Interviewer: The target is the CRISPR type III-B/RAMP module-associated protein Cmr5, from Bacillaceae.

Target sequence: MKSLDAHYANIALQSIQELEKSDEAFKTSFGSLCHQFPSMVRLNGLRLTVAFYESKKENTAHARYLAGLKAALGVSISANDIPERGAEYRRMTEQALRASIWFKRYAEAILKCSPTSEPVREGDV

Starting nanobody, numbered sequentially along the chain: QVQLQESGGGLVQAGGSLRLSCAASERTFLIFIMGWFRQGPGKEREFAAAIAWFEGNTYYADSVKGRFTISRDNDKNTVYLQMNSLKPDDTAVYYCAASPYYGSDGYDDPSRYNYWGQGTQVTVSS

In silico complex, binder last:
Amino acid sequence: MKSLDAHYANIALQSIQELEKSDEAFKTSFGSLCHQFPSMVRLNGLRLTVAFYESKKENTAHARYLAGLKAALGVSISANDIPERGAEYRRMTEQALRASIWFKRYAEAILKCSPTSEPVREGDV
Amino acid sequence: QVQLQESGGGLVQAGGSLRLSCAASERTFLIFIMGWFRQGPGKEREFAAAIAWFEGNTYYADSVKGRFTISRDNDKNTVYLQMNSLKPDDTAVYYCAASPYYGSDGYDDPSRYNYWGQGTQVTVSS
């Protein structure tokens, strides 16, 4: 029997562990999305954050992040389907934040991305 | 693990057509690329076609260009291989494969693909 956090951790690990063989530019981009998502949710709310990621779905990193998040939450997560207010919105936001923290933790551990350090490459300022 | 199941193989006369399907299940959020490989009698496994799962870009081996078409249905987690103008040399076991990681090339490299189906036999009689 698994808790919700154990489920979120397992999905996040699977999603990120398989990216280890991806090229470095993609890993850097995906790691940045993992760091930014929970902060954007706290600042702008879940609905607007998901809408922003959906607007970027031609970008493979954004599409992959949303696919992983949907798998962790077990529901279709679309800006149009997210409640606008109330207890259900708050519950969904809490669940999304909890799941996103596992993606962030594994991005730091496996992809070697940190919110306090700049990426190791020329041109990052 | 991603689970892949091929179908649609069979016997066909030269010049005929077949459509192969590959349904993905279990952890399908891991898929970046789906591909088809084939292994003919006494031959090494070779690349036939691939499709980038999110972007939709397609790639073909020279030997099948213009005759085979790969496509996908994201809602059904399924890829298809439409094979037209079939030749006896197309006789092979066809394998569906999936890659869980992103790279700028290597769509034709079997080592890129972590998940494989069991294969479906295609036989083209002369």
């Amino acid at each position: 029997m698994k808790s919700l956090d154990a489920h979120y951790a397992n999905i996040a690990l699977q999603s990120i562990q398989e990216l280890e063989k991806s090229d470095e530019a993609f890993k850097t981009s995906f790691g940045s999305l993992c760091h930014q998502f929970p902060s954007m949710v706290r600042l702008n709310g879940l609905r607007l954050t998901v809408a922003f990621y959906e607007s970027k779905k031609e970008n493979t990193a954004h599409a992959r992040y949303l696919a992983g998040l949907k798998a962790a939450l077990g529901v279709s997560i679309s800006a149009n389907d997210i409640p606008e207010r109330g207890a259900e919105y708050r519950r969904m936001t809490e669940q999304a934040l909890r799941a996103s923290i596992w993606f962030k933790r594994y991005a730091e551990a496996i992809l070697k991305c940190s919110p306090t350090s700049e990426p190791v490459r020329e041109g990052d300022v | 693990q991603v689970q892949l199941q091929e179908s649609g193989g069979g016997l066909v006369q030269a010049g005929g057509s077949l459509r192969l399907s590959c349904a993905a299940s279990e952890r399908t959020f891991l898929i970046f690329i789906m591909g088809w490989f084939r292994q003919g009698p006494g031959k090494e496994r070779e690349f036939a076609a691939a499709i980038a799962w999110f972007e939709g870009n397609t790639y073909y081996a020279d030997s099948v260009k213009g005759r085979f078409t790969i496509s996908r249905d994201n809602d059904k987690n399924t890829v298809y291989l439409q094979m037209n103008s079939l030749k006896p040399d197309d006789t092979a076991v066809y394998y569906c494969a999936a890659s869980p990681y992103y790279g700028s090339d290597g769509y034709d490299d079997p080592s890129r693909y972590n998940y494989w189906g069991q294969g479906t036999q295609v036989t083209v009689s002369s």

Designer: Every structure and binding outcome here is a computed prediction, not a measurement.

Interviewer: The first trial is p.Pro100Ile/p.Tyr102Ile, in the binder's CDR3. Pro100 touches target Glu18 and Arg64, while Tyr102 rests on target Phe26 and Thr60 and hydrogen-bonds through its backbone to Ser22 and Asp23. Is this variant a weaker or stronger partner?

Designer: Much weaker, the prediction suggests, with no reliable binding position. Two branched side chains may distort the loop, or the aromatic ring may be missed. The starting sequence remains the working design.

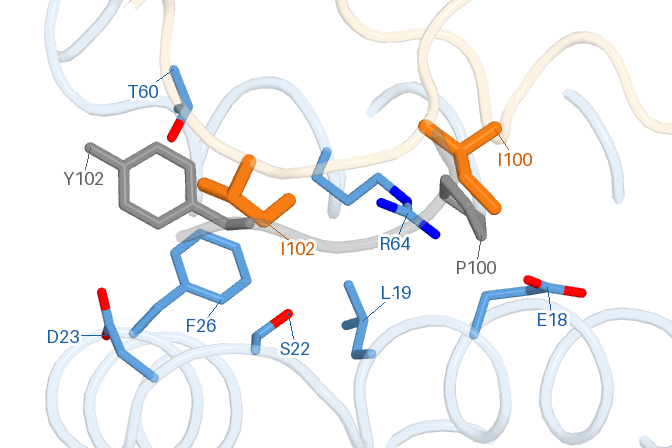
Replacements p.Pro100Ile/p.Tyr102Ile near target Glu18, Phe26 and Arg64, with old side chains gray, new ones orange and target residues blue. The close-ups each come from a single predicted structure, whose polar contacts are dashed; the text follows the consensus of the predictions, so the two can differ.

Interviewer: Suppose p.Gly103Ser is introduced into CDR3, where the glycine grazes target Asp23. What happens to binding?

Designer: It is predicted to improve, so this becomes the working design. Ser103 also only grazes Asp23, but binder Ser104 gains a hydrogen bond to it. Serine, being less flexible than glycine, may steady the loop.

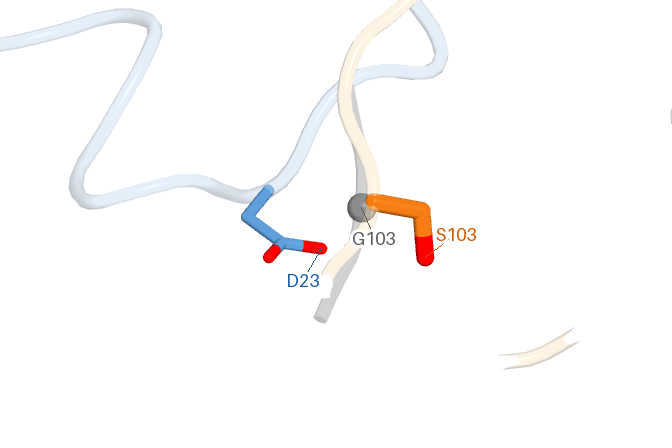
Replacement p.Gly103Ser beside target Asp23.

Interviewer: In CDR1, Phe32 contacts target Leu19, Phe26, Thr60 and Arg64; in CDR2, Phe54 contacts target Ala63 and Arg64. Is p.Phe32Ser/p.Phe54Tyr a stronger or weaker binder than the working design?

Designer: Stronger in the model, and both are kept. Ser32 hydrogen-bonds to target Arg64, as does the backbone of binder Leu30. Tyr54 adds contact with target Thr60, whose backbone now bonds to binder Glu55. Less bulk at 32 may let these polar contacts form, though either replacement could be responsible.

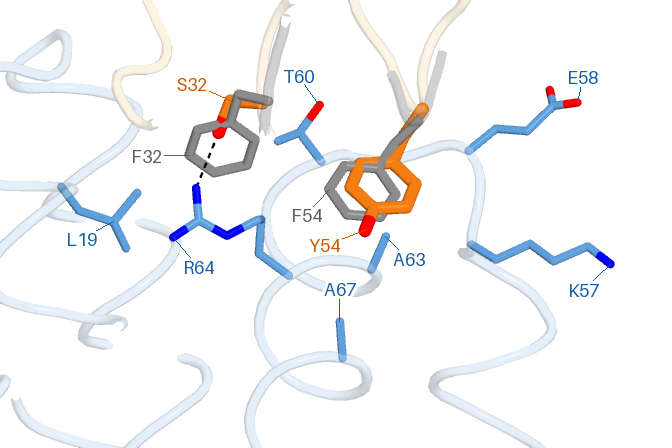
Replacements p.Phe32Ser/p.Phe54Tyr near target Thr60, Ala63 and Arg64.

Interviewer: Binder Leu30 touches target Gln14 and, like Ser32, bonds to Arg64. Binder Ser104 and Tyr115 bond to target Asp23 and Glu18, respectively. Evaluate p.Leu30Asn/p.Ser32Gly/p.Ser104Asn/p.Tyr115Arg: better, worse or equivalent?

Designer: A far worse predicted binder, with no trustworthy placement. Glycine removes the hydroxyl that bonds to Arg64, but four simultaneous replacements obscure the cause.

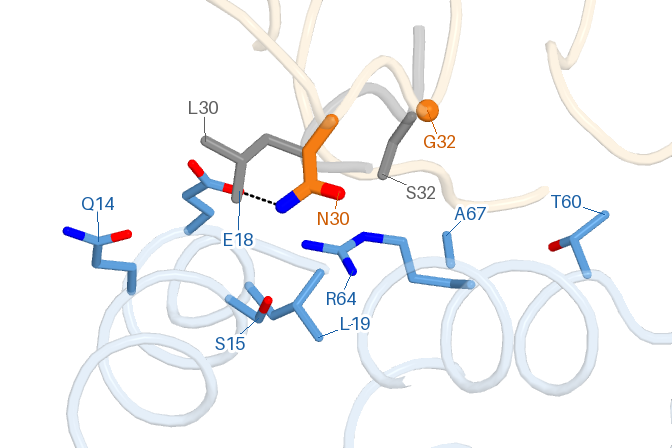
Replacements p.Leu30Asn/p.Ser32Gly near target Gln14, Glu18 and Arg64.

Interviewer: With binder Leu30 against target Gln14 and Tyr54 against target Thr60, Ala63 and Arg64, is p.Leu30Gln/p.Tyr54Arg a weaker or stronger partner?

Designer: Far weaker, it appears from the model, which cannot dock it convincingly. Arginine at 54 could repel target Arg64, and glutamine makes position 30 polar; either might contribute.

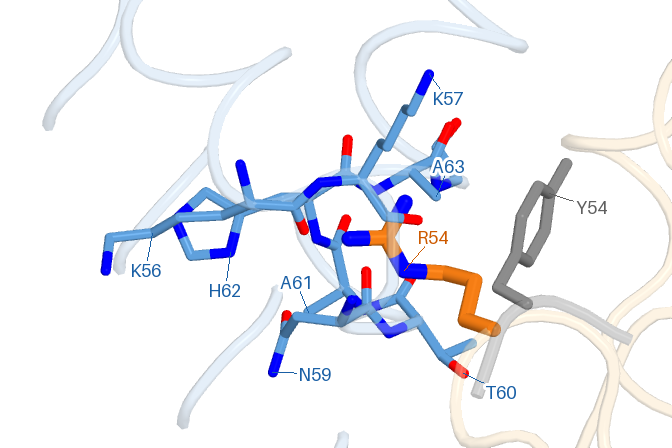
Replacement p.Tyr54Arg, with the variant overlaid on the earlier design's pose near target Lys57, Thr60 and Arg64.

Interviewer: CDR1's Phe29 nestles among target Ile11, Gln14, Ser15, Ala67, Gly68 and Ala71, and Tyr102 still covers target Phe26 and Thr60. What would p.Phe29Leu/p.Tyr102Ile do?

Designer: Predicted binding would drop sharply, leaving no dependable pose. Both aromatic rings are gone, and leucine may cover that helical surface less well than a flat ring.

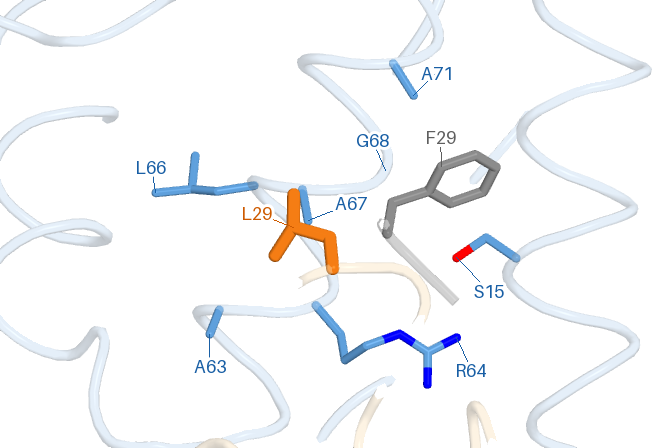
Replacement p.Phe29Leu, with the variant overlaid on the earlier design's pose near target Ser15, Ala67 and Gly68.

Interviewer: At those same two sites, is p.Phe29Trp/p.Tyr102Leu stronger or weaker than the working design?

Designer: Weaker, by prediction. Trp29 keeps most of its contacts but loses target Gln14. Leu102 preserves the backbone bonds and adds target Leu19 and Phe30. Extra contacts need not mean a better fit, and it is unclear which replacement costs more.

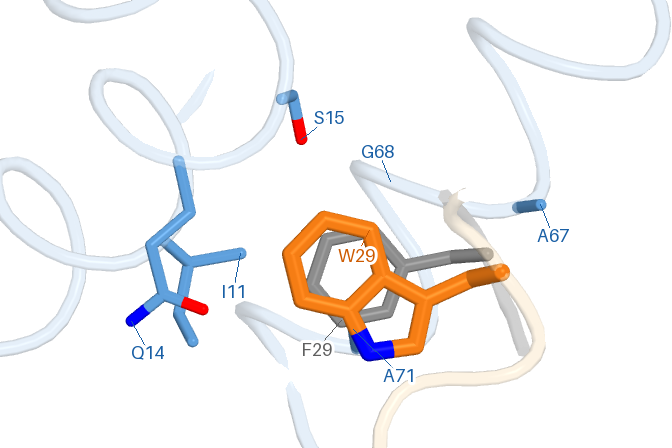
Replacement p.Phe29Trp among target Ile11, Gln14, Ala67 and Ala71.

Interviewer: Binder Ser32 hydrogen-bonds to target Arg64. Evaluate p.Ser32Trp: better, worse or equivalent?

Designer: Much worse in the computation. Tryptophan lies against target Phe26, Thr60 and Arg64, but the serine's bond disappears. So do binder Leu30's bond to Arg64, Glu55's to the Thr60 backbone and Phe29's contact with target Gly68. The large ring probably pushes neighbouring contacts apart.

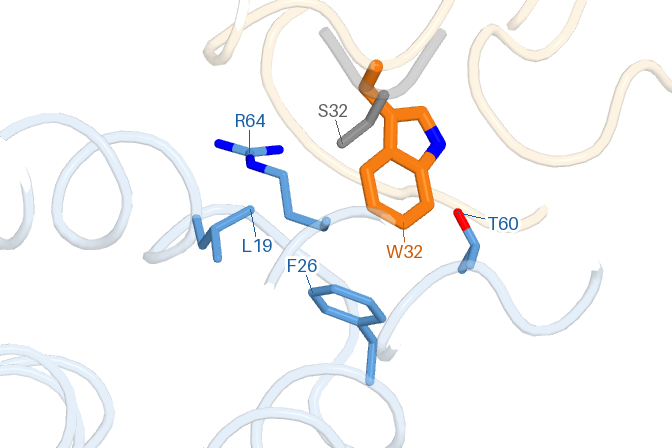
Replacement p.Ser32Trp near target Phe26, Thr60 and Arg64.

Interviewer: In CDR3, Ser99 has no lasting target contact, Pro100 meets target Glu18 and Arg64, and Tyr101 meets target Glu18 and Lys21. Is p.Ser99Leu/p.Pro100Ala/p.Tyr101His a weaker or stronger partner?

Designer: Stronger, the model suggests, and all three enter the working design. Leu99 stays off the target, Ala100 retains proline's contacts, and His101 touches target Lys21 and Ser22. Such modest shifts do not explain the gain, but proline is evidently dispensable.

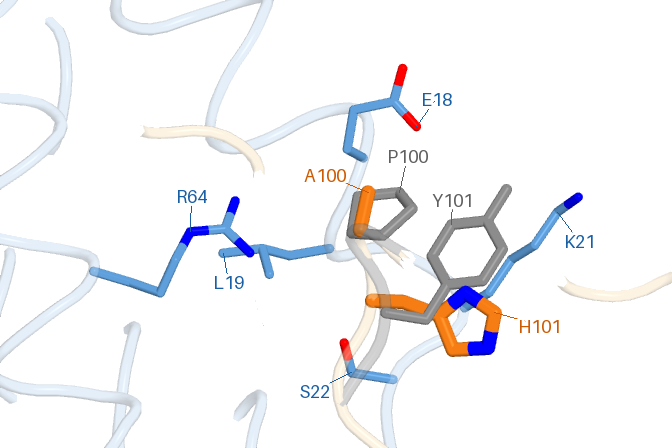
Replacements p.Pro100Ala/p.Tyr101His near target Glu18, Lys21 and Ser22.

Interviewer: Suppose p.Tyr102His replaces the ring resting on target Phe26 and Thr60. What happens?

Designer: Binding is expected to weaken. Histidine keeps the same contacts, although binder Ser104 loses its backbone bond to target Asp23. A smaller, more polar ring may support the loop less well against Phe26.

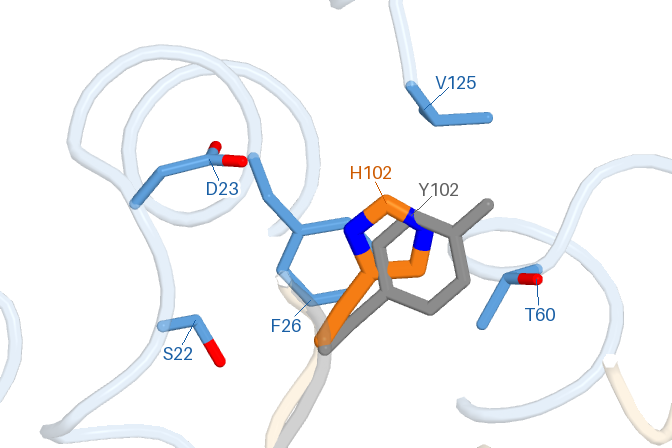
Replacement p.Tyr102His near target Asp23, Phe26 and Thr60.

Interviewer: In CDR2, Ala52 has no steady target contact, while Glu55 touches target Asn59 and bonds to Thr60. In CDR3, His101 touches target Lys21 and Ser22, and Ser104 bonds to Asp23. Is p.Ala52Gly/p.Glu55Asp/p.His101Arg/p.Ser104Lys stronger or weaker?

Designer: Stronger, as modelled, and all four are carried forward. Gly52 stays off the target, Asp55 keeps a bond to Thr60, and Lys104 keeps the backbone bond to Asp23. Arg101 lies against Lys21 despite their like charges. Added positive charge might suit the nearby acidic target residues, but the contacts do not account for the improvement.

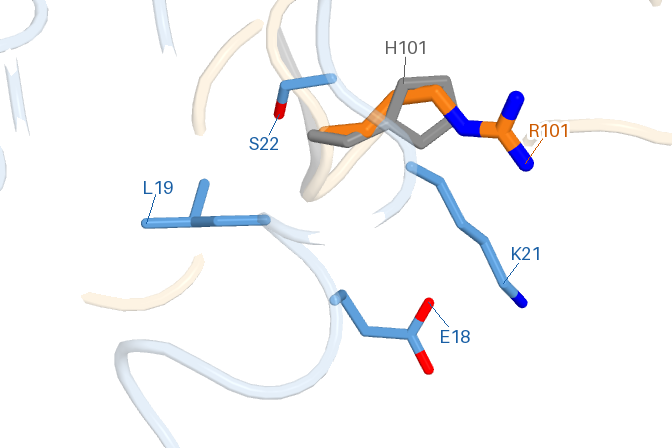
Replacement p.His101Arg near target Glu18, Lys21 and Ser22.

Interviewer: Binder Tyr54 lies across target Thr60, Ala63 and Arg64. Evaluate p.Tyr54Ser: better, worse or equivalent?

Designer: Far worse by prediction, with no credible docking position. Serine offers a hydroxyl without the ring, suggesting that the ring's broad surface is what matters.

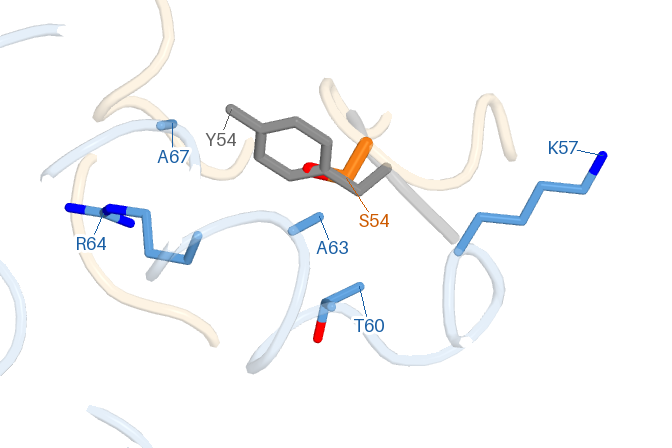
Replacement p.Tyr54Ser near target Thr60, Ala63 and Arg64.

Interviewer: In CDR1, Arg27 bonds to target Gln14, Phe29 covers the patch around target Gly68, and Ser32 bonds to target Arg64. Is p.Arg27Thr/p.Phe29Val/p.Ser32Gln a weaker or stronger partner?

Designer: Much weaker, it seems from the model, and its placement is uncertain. Valine may underfill the patch, threonine may fall short of Gln14, and glutamine may sit poorly beside Arg64. These effects cannot be separated.

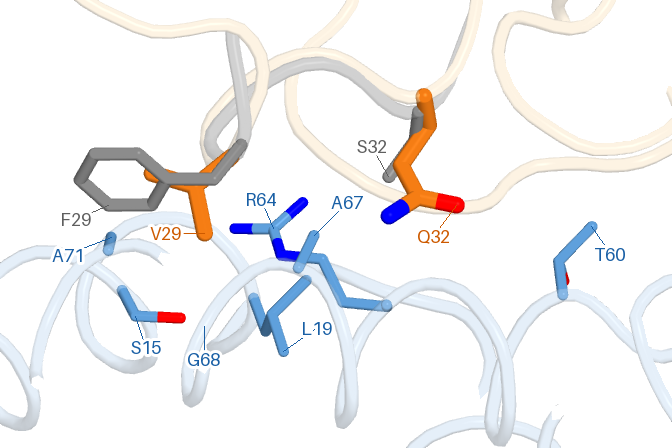
Replacements p.Phe29Val/p.Ser32Gln near target Ser15, Arg64 and Gly68.

Interviewer: Suppose we introduce p.Leu30Ile/p.Tyr54Leu, where the leucine touches target Gln14 and the tyrosine spans target Thr60, Ala63 and Arg64. What follows?

Designer: A steep fall in predicted binding. Ile30 keeps its backbone bond to Arg64 but loses Gln14, and Leu54 loses Thr60. Both remain hydrophobic, so shape probably matters in at least one position.

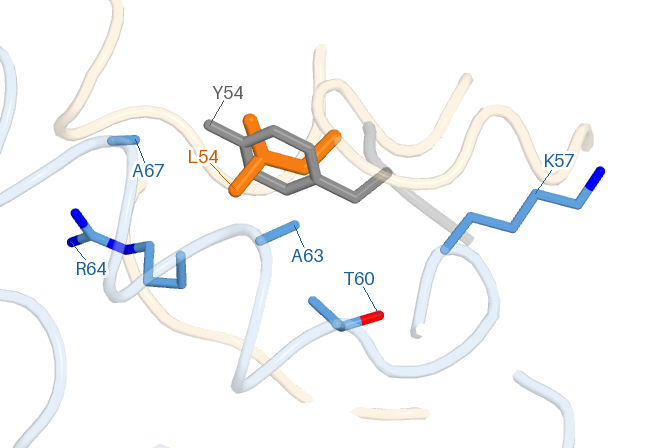
Replacement p.Tyr54Leu near target Thr60, Ala63 and Arg64.

Interviewer: With that tyrosine again on target Thr60, Ala63 and Arg64, is p.Tyr54Asn stronger or weaker than the working design?

Designer: Far weaker in the prediction. Asn54 reaches only Ala63, and a new bond from binder Arg101 to target Lys21's backbone does not compensate. Like serine, asparagine seems too small and polar to replace the ring.

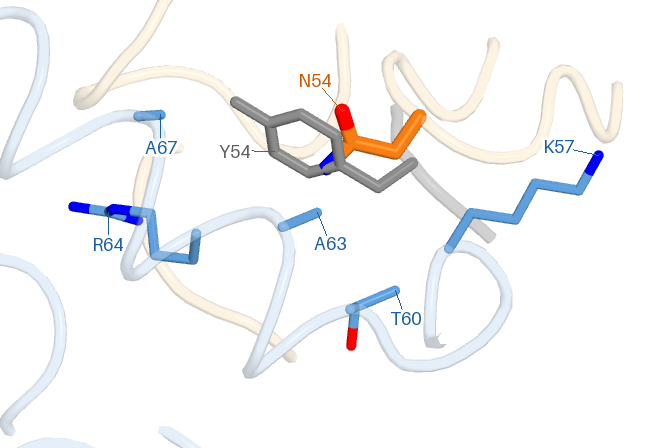
Replacement p.Tyr54Asn near target Ala63, Thr60 and Arg64.

Interviewer: Binder Ser32 and Tyr54 both engage target Arg64, by hydrogen bonding and packing respectively. Evaluate p.Ser32Thr/p.Tyr54Leu.

Designer: A much worse binder, as computed. Thr32 preserves the hydrogen bond, while Leu54 again misses target Thr60. Leucine is the likelier cause, since both variants carrying it fare badly, though threonine is never tested alone.

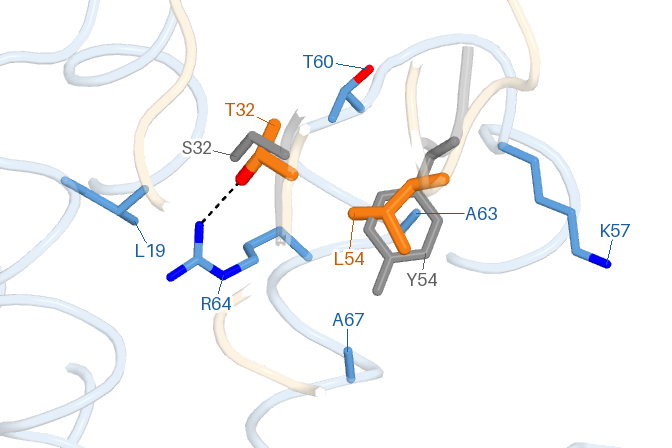
Replacements p.Ser32Thr/p.Tyr54Leu near target Leu19, Thr60 and Arg64.

Interviewer: Along CDR3, Arg101 touches target Lys21, Tyr102 covers target Phe26 and Thr60, and Tyr102, Ser103 and Lys104 all bond to target Asp23. Is p.Arg101Asn/p.Tyr102Leu/p.Ser103Gly/p.Lys104Tyr a weaker or stronger partner?

Designer: Far weaker, the model indicates. Asn101 touches target Ser22, and Leu102 gains contacts including target Leu19 and Phe30, while Gly103 and Tyr104 only skim the surface. These positions lose all their bonds to Asp23, which probably outweighs the extra packing.

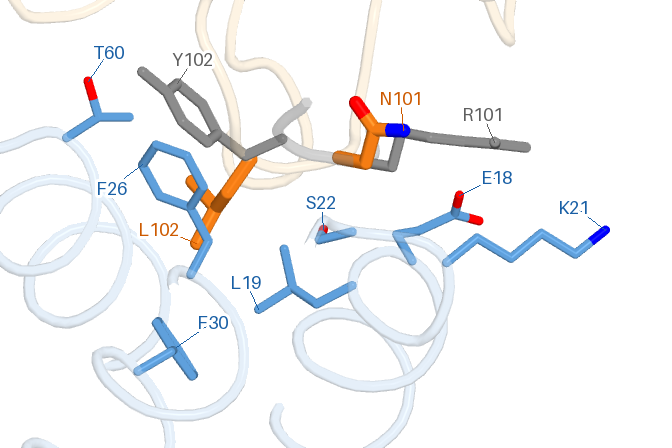
Replacements p.Arg101Asn/p.Tyr102Leu near target Lys21, Ser22, Phe26 and Phe30.

Interviewer: Suppose p.Phe29Lys replaces the ring lying among target Ile11, Gln14, Ser15, Ala67, Gly68 and Ala71. What happens?

Designer: Predicted binding weakens greatly. Lys29 makes no stable contact, and binder Arg27 and Leu30 both lose target Gln14. A flexible, charged side chain seems unable to anchor CDR1 on this largely nonpolar patch.

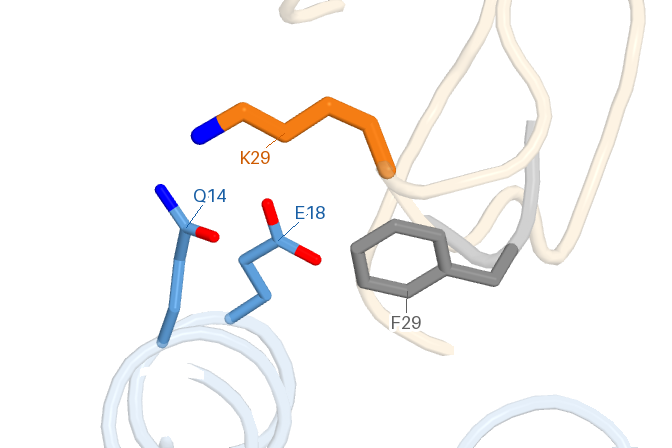
Replacement p.Phe29Lys, with the old binder overlaid on the new pose near target Gln14 and Glu18.

Interviewer: Which design comes out best overall?

Designer: The working design that carries p.Phe32Ser/p.Ala52Gly/p.Phe54Tyr/p.Glu55Asp/p.Ser99Leu/p.Pro100Ala/p.Tyr101Arg/p.Gly103Ser/p.Ser104Lys. It is predicted to bind far better than the start, with a confidently modelled interface.

Final sequence: QVQLQESGGGLVQAGGSLRLSCAASERTFLISIMGWFRQGPGKEREFAAAIGWYDGNTYYADSVKGRFTISRDNDKNTVYLQMNSLKPDDTAVYYCAALARYSKDGYDDPSRYNYWGQGTQVTVSS

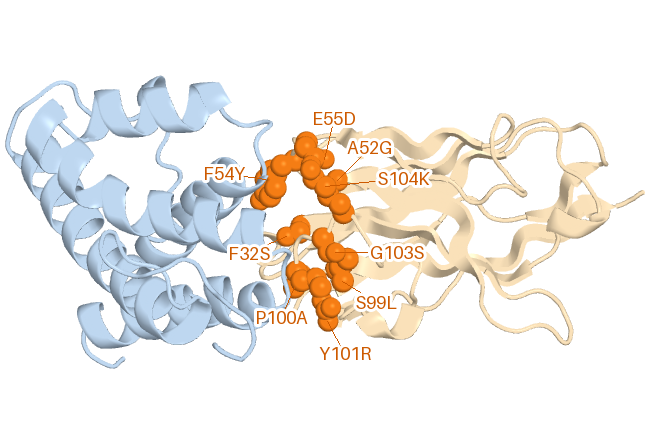
The whole final complex, with the target pale blue, the binder pale orange and side chains that differ from the start as orange spheres.

Interviewer: What does this target want from a binder?

Designer: The predictions favor three aromatic anchors: Phe29 on the target's helical patch around Ala67 and Gly68, Tyr54 across target Thr60, Ala63 and Arg64, and Tyr102 against target Phe26. They also favor hydrogen bonds around those rings. Target Arg64 pairs with a small Ser32 and the backbones of binder residues 29, 30 and 100. Target Ser22 and Asp23 engage the binder's 102 to 104 stretch, where serine beats glycine at 103. Binder Arg27 and Leu30 hold target Gln14, and Asp55 holds target Thr60.

Positions 100, 101 and 104 tolerate some change. The predictions argue against tryptophan at 32, lysine at 29, small polar residues at 54, and giving up the bonds to Asp23. Every variant with an aliphatic side chain in place of an anchor ring also fares worse, although each carries other replacements too.